Client: The target is a colicin immunity domain-containing protein: MNLLRLIDKFLSGDLSALAFEIEYMDAWRSYRDSSDIIKVDEKTQLYIDRVFTALDTYCADPELRDDGDLDENELLSEVIRLNKQWRDVD

The starting minibinder is: HLSLRSLVMRTARELKKSFRASGFPLTLATAYDALDEAEERGVTTEEEVIQIFKDMRDEWRRRR

Here is the predicted structure of the unmutated complex.
Amino acid sequence: MNLLRLIDKFLSGDLSALAFEIEYMDAWRSYRDSSDIIKVDEKTQLYIDRVFTALDTYCADPELRDDGDLDENELLSEVIRLNKQWRDVD
Amino acid sequence: HLSLRSLVMRTARELKKSFRASGFPLTLATAYDALDEAEERGVTTEEEVIQIFKDMRDEWRRRR
Repeated sequence: MNLLRLIDKFLSGDLSALAFEIEYMDAWRSYRDSSDIIKVDEKTQLYIDRVFTALDTYCADPELRDDGDLDENELLSEVIRLNKQWRDVD
Repeated sequence: HLSLRSLVMRTARELKKSFRASGFPLTLATAYDALDEAEERGVTTEEEVIQIFKDMRDEWRRRR
């Protein structure tokens, strides 16, 4: 699945936060528009949904960022947390 | 001097609260949809970008 690959690239440092935003949302829109949504287990579906929410809260431009928005470091911390939850849940 | 992406994302953030209040879900995915439309139309101004978001909201309302 392309979404999981992108998350791994971001976590490994191979993809910047802005590049991650651009690529994840492109892959998400393709997923959304597909007539055959990729079938994944409930745990994985929850993970990719929560990463989408984190990215939707991320604001790359510091001049536009408000109190409720994530910066690059906060985005990384949140995705690390979500990845650990995904790996640890039964 | 702003890239079209930067203009669209800034516009999306400015409209987010007002469009959410009307029930239209203005997410980053929606903003990237608007960027695709802006590129297709060849728009260059904030007023034109705002109109793209308004057109999207109006279409969404008609499908409800």

All structures and binding outcomes here are computed predictions, not measurements.

Is K16R with L28W and A29D a gain-of-affinity combination for the binder?

Consultant: No, it sharply reduces predicted affinity. Originally, binder K16 pairs with target D56, L28 nestles against target E21, M25 and D56, and A29 meets target R29 and F52. The mutant cannot be placed reliably. Added bulk and charge may disrupt a snug fit, though no mutation can be singled out. The starting design remains the current lead.

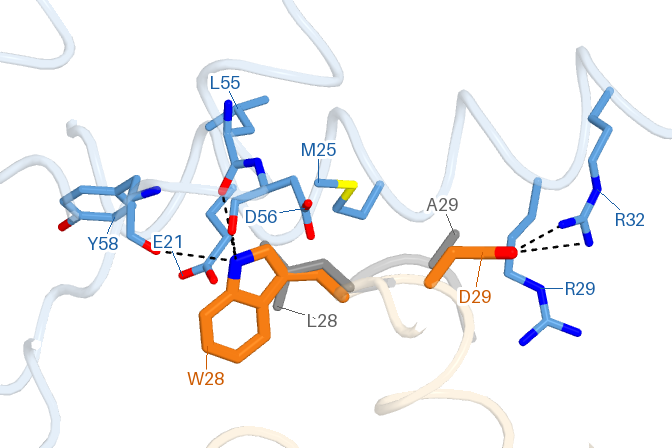
L28W and A29D, with old side chains gray, new ones orange, and target residues including M25, R29 and D56 blue. Each close-up shows one of several predicted models, with close polar atoms joined by dashes; the description keeps to bonds found in a majority of the models.

Client: Does the binder bind better with K16R, Y32W and D33E?

Consultant: No, it is predicted to bind far worse. In the current lead, Y32 hydrogen-bonds to target E21, and D33 forms salt bridges with target R29 and R32. No dependable binding mode remains, perhaps because tryptophan lacks the hydroxyl and glutamate carries its charge farther out.

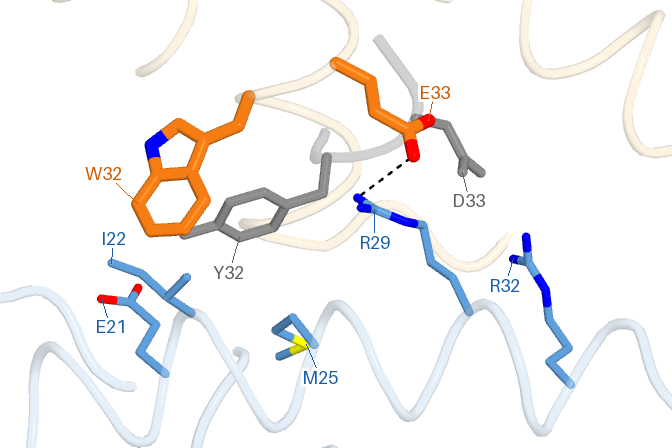
Y32W and D33E with target E21, I22, M25, R29 and R32.

Client: What do L26F and T27N do to the strength of the complex?

Consultant: They strengthen it in the model, and both enter the current lead. In the binder's loop, position 26 makes no lasting target contact either way, while N27 keeps threonine's contact with target F52. Binder L28 gains contact with target L55 and Y32 gains a backbone hydrogen bond to target R29, although K16 loses target D56. The altered loop may seat helix 2 better.

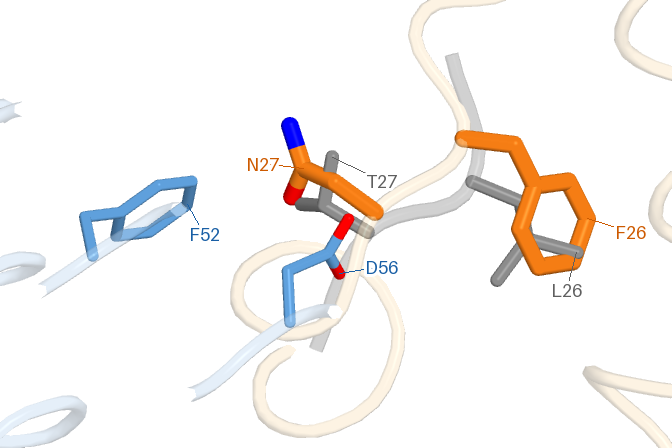
T27N and L26F with target F52 and D56.

Client: Is the S6E, N27R, D33F mutant stronger or weaker than the current lead?

Consultant: Much weaker, by prediction. Binder position 27 trades target F52 for a salt bridge to D56, F33 meets target W28 instead of pairing with the arginines, and position 6 loses its glancing touch on target D61. The binder shifts, loosening its hold on target L64 and moving its R5 from target E21 toward R29, where like charges probably repel.

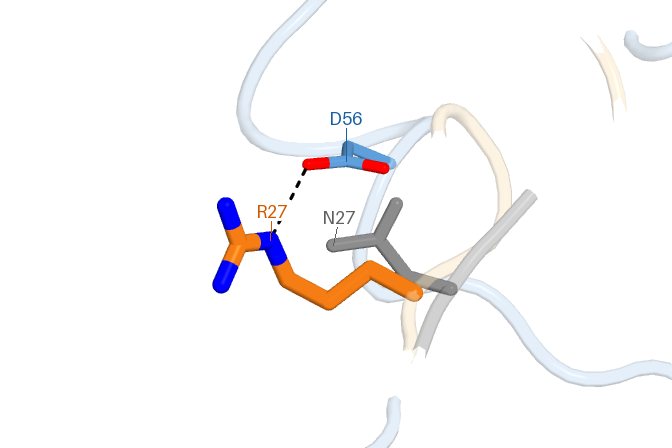
N27R with target D56, the earlier binder overlaid on the mutant's pose.

Client: Estimate whether K16R, K17P and D55E improve, impair or maintain binding.

Consultant: They improve predicted binding, and all are carried forward. Binder R16 only grazes target D56, while positions 17 in helix 1 and 55 in helix 3 have no stable target partner before or after. These contacts do not explain the gain, and proline usually strains a helix.

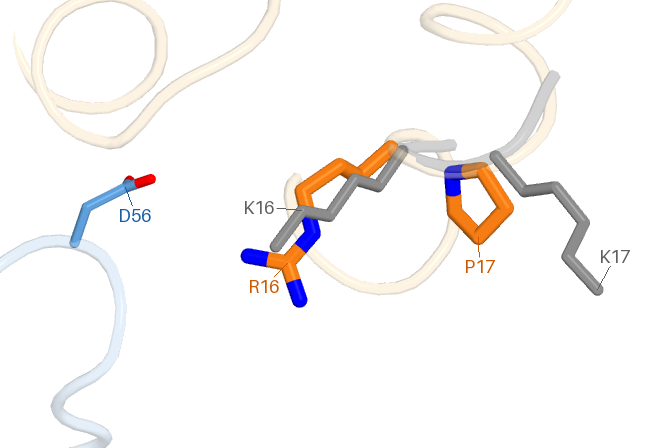
K16R and K17P with target D56.

Client: Which direction does binding move with A29M, Y32F and D33N?

Consultant: Steeply downward in the prediction, with no trustworthy placement. On binder helix 2, methionine may crowd target R29 and F52, phenylalanine lacks the hydroxyl for target E21, and asparagine removes the charge that paired with target R29 and R32. Any of these could contribute.

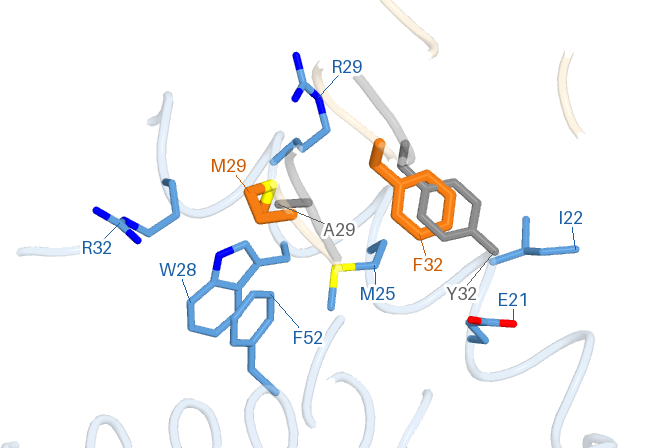
Y32F and A29M with target residues including E21, R29 and F52.

Client: Do E14L, N27T and E37V bring a gain in affinity?

Consultant: No, predicted affinity is essentially unchanged, so the current lead stays. Threonine at binder position 27 rests against target F52 as asparagine does, and helical positions 14 and 37 engage the target in neither version.

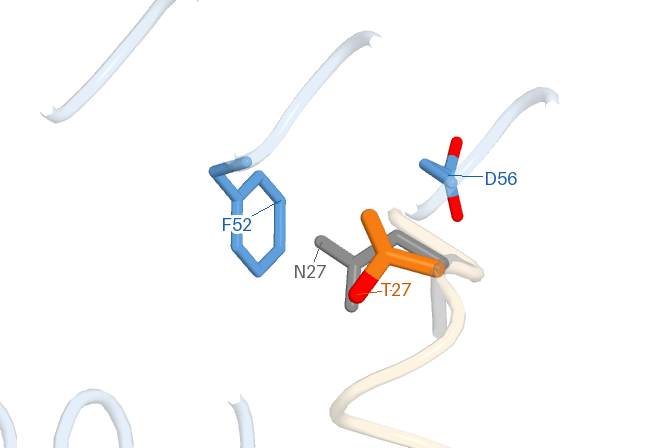
N27T with target F52 and D56.

Client: Is binding better with R10F, R13Y and L28V?

Consultant: No, it is expected to be far worse. On helix 1 of the current lead, R10 and R13 lie against target L64, and R13 also bonds to that residue's backbone and pairs with target D66 and D69. Aromatic rings cannot replace those salt bridges, and valine may underfill leucine's site. The mutant's position is unresolved.

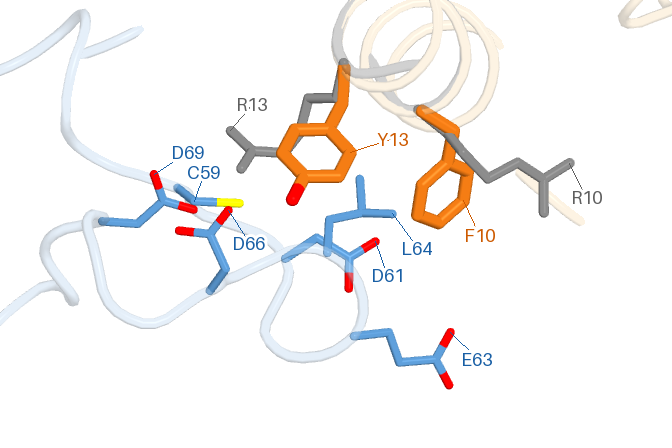
R13Y and R10F overlaid on the earlier pose, with target residues including L64, D66 and D69.

Client: How do N27L, L28Y and Y32F affect the strength of the complex?

Consultant: They greatly weaken the modelled complex, leaving no clear docking arrangement. Binder L28 normally fits among target E21, M25, L55 and D56, where tyrosine may be too large. The binder also loses its Y32 hydroxyl and the polar amide beside target F52, so the cause may be shared.

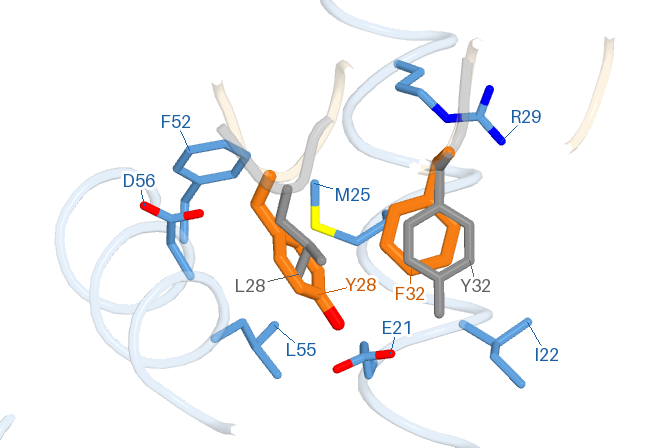
L28Y and Y32F overlaid on the earlier pose, with target residues including E21, M25 and L55.

Client: Is the R13A, L28F mutant a stronger or weaker binder than the current lead?

Consultant: Far weaker in the model, and its orientation is uncertain. Alanine cannot supply arginine's salt bridges to target D66 and D69, and a rigid phenyl ring may fit poorly where leucine meets target M25 and L55.

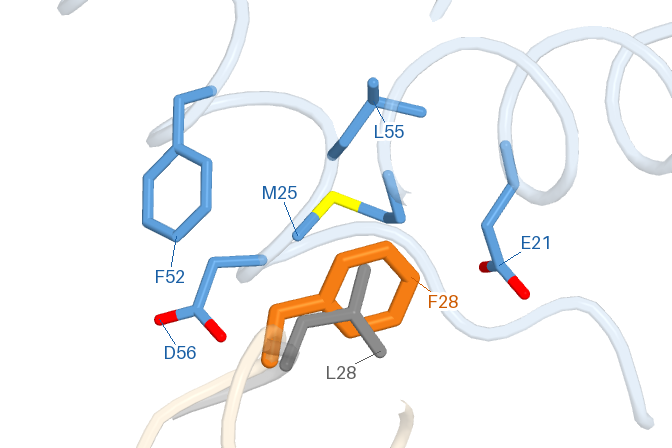
L28F overlaid on the earlier pose, with target E21, M25, F52, L55 and D56.

Client: Would you expect R13E, R20Q and A29K to improve, impair or maintain binding?

Consultant: They are expected to impair it severely, and no convincing complex emerges. In the current lead's arrangement, binder E13 would face acidic target D66 and D69, and K29 would adjoin target R29, suggesting repulsion at both sites. R20Q also removes a charge that pairs with target D56.

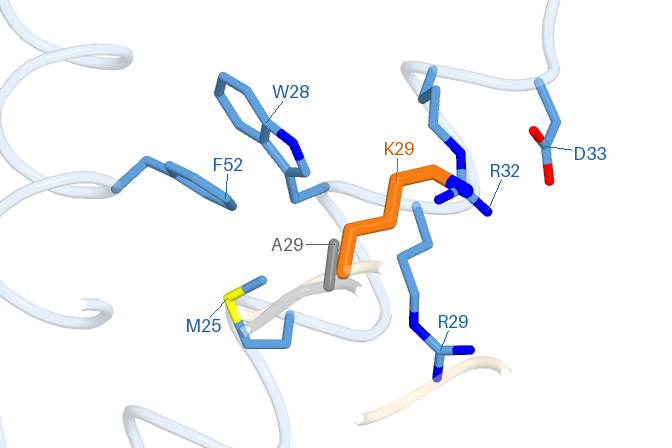
A29K overlaid on the earlier pose, with target residues including W28, R29, R32 and F52.

Client: Which way does binding move with T11I, R20Q and S22Q?

Consultant: Upward in the prediction, making this mutant the current lead. Binder position 20 gives up its salt bridge to target D56, and binder R16 forms one instead. Positions 11 and 22, also in helix 1, make no consistent target contact before or after. The handover may help, but its effect is not isolated.

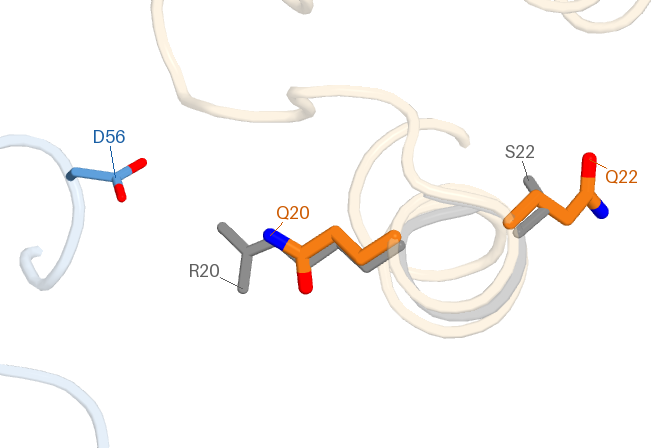
R20Q and S22Q with target D56.

Client: Is R16P with L28I and Y32N a gain-of-affinity combination?

Consultant: No, computed affinity falls sharply, and the binder has no reliable placement. Proline removes the charge facing target D56 and may distort helix 1. Isoleucine changes the shape presented to target M25 and L55, and asparagine lacks the ring that covers target I22 and M25.

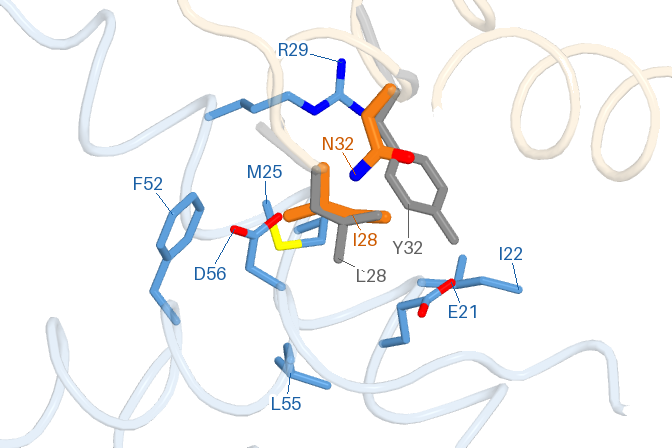
Y32N and L28I overlaid on the earlier pose, with target residues including I22, M25 and L55.

Client: Does the binder bind better with Q20L and N27T?

Consultant: No, far worse by prediction, with no well-defined complex. In the current lead, Q20 has no persistent target partner and N27 touches target F52. N27T is tolerated in an earlier mutant, so Q20L or the changed background may matter, but the contacts do not explain the drop.

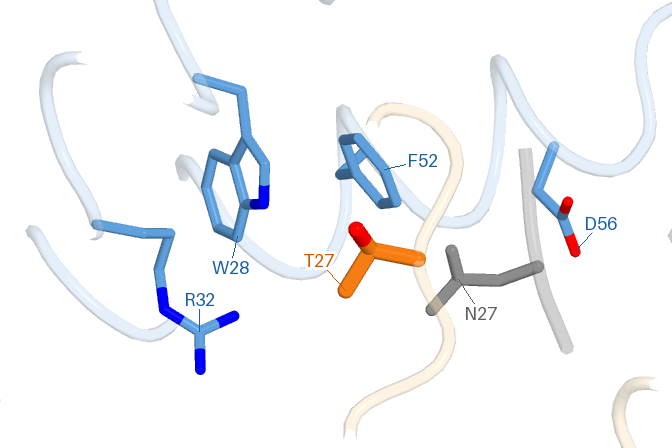
N27T with target W28, R32, F52 and D56.

Client: What do E14L and S18E do to the strength of the complex?

Consultant: Nothing notable in the model, and neither is kept. Both helix 1 positions lack sustained target contact before and after, which may explain their tolerance.

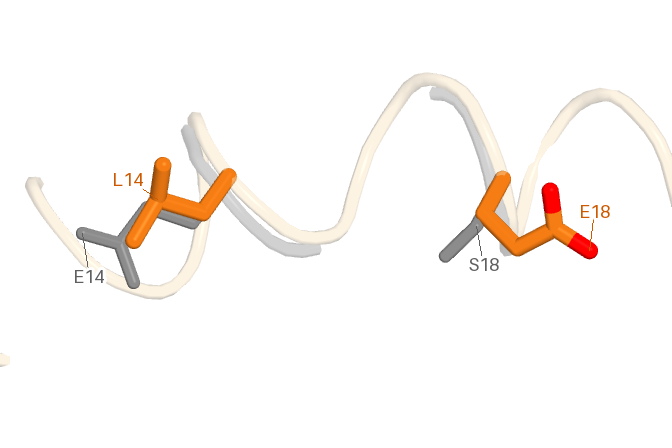
E14L and S18E, with no target residue near enough to draw.

Client: Is the S18E, I50T mutant stronger or weaker than the current lead?

Consultant: Neither, it is predicted to be about on par, so the current lead stands. Binder positions 18 in helix 1 and 50 in helix 3 have no regular target partner with either side chain.

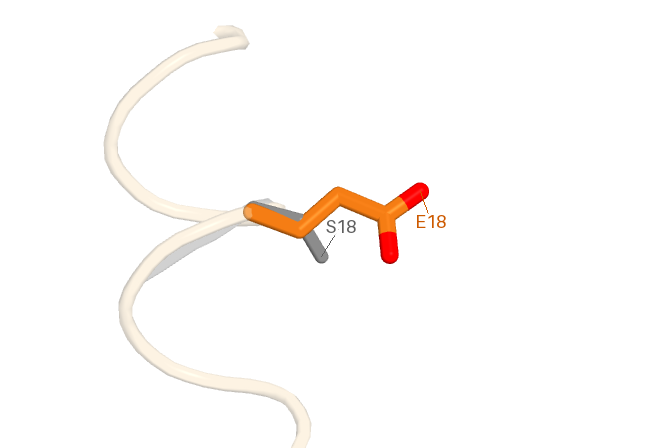
S18E, with no target residue near enough to draw.

Client: Which design is best overall?

Consultant: The one carrying T11I, K16R, K17P, R20Q, S22Q, L26F, T27N and D55E. It has a confidently modelled interface and is predicted to bind far better than the start: HLSLRSLVMRIARELRPSFQAQGFPFNLATAYDALDEAEERGVTTEEEVIQIFKEMRDEWRRRR

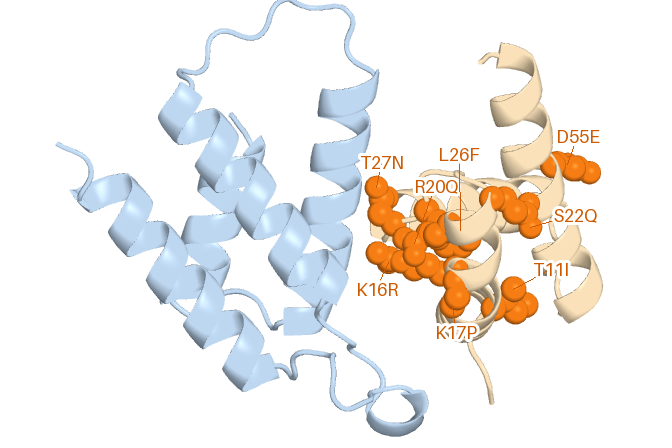
The whole final complex, target pale blue and binder pale orange, with side chains that differ from the start as orange spheres.

Client: What does this target want from a binder?

Consultant: The predictions favor a closely fitted center flanked by complementary charges. On binder helix 2, that means leucine at 28 against target M25 and L55, a small alanine at 29 beside target F52, and tyrosine at 32 covering target I22 and M25 while bonding to E21. Binder D33 pairs with target R29 and R32, and binder D36 with target R29. In the binder's loop, N27 rests on target F52.

On helix 1 they favor arginines: R5 for target E21 and D61, R10 for target L64, R13 for target L64, D66 and D69, and R16 for target D56.

They disfavor mutants that reshape binder L28, enlarge A29, or replace R13, Y32 or D33, even conservatively, although these mutations always come in combinations. The predicted gains come from keeping those residues and varying the positions around them.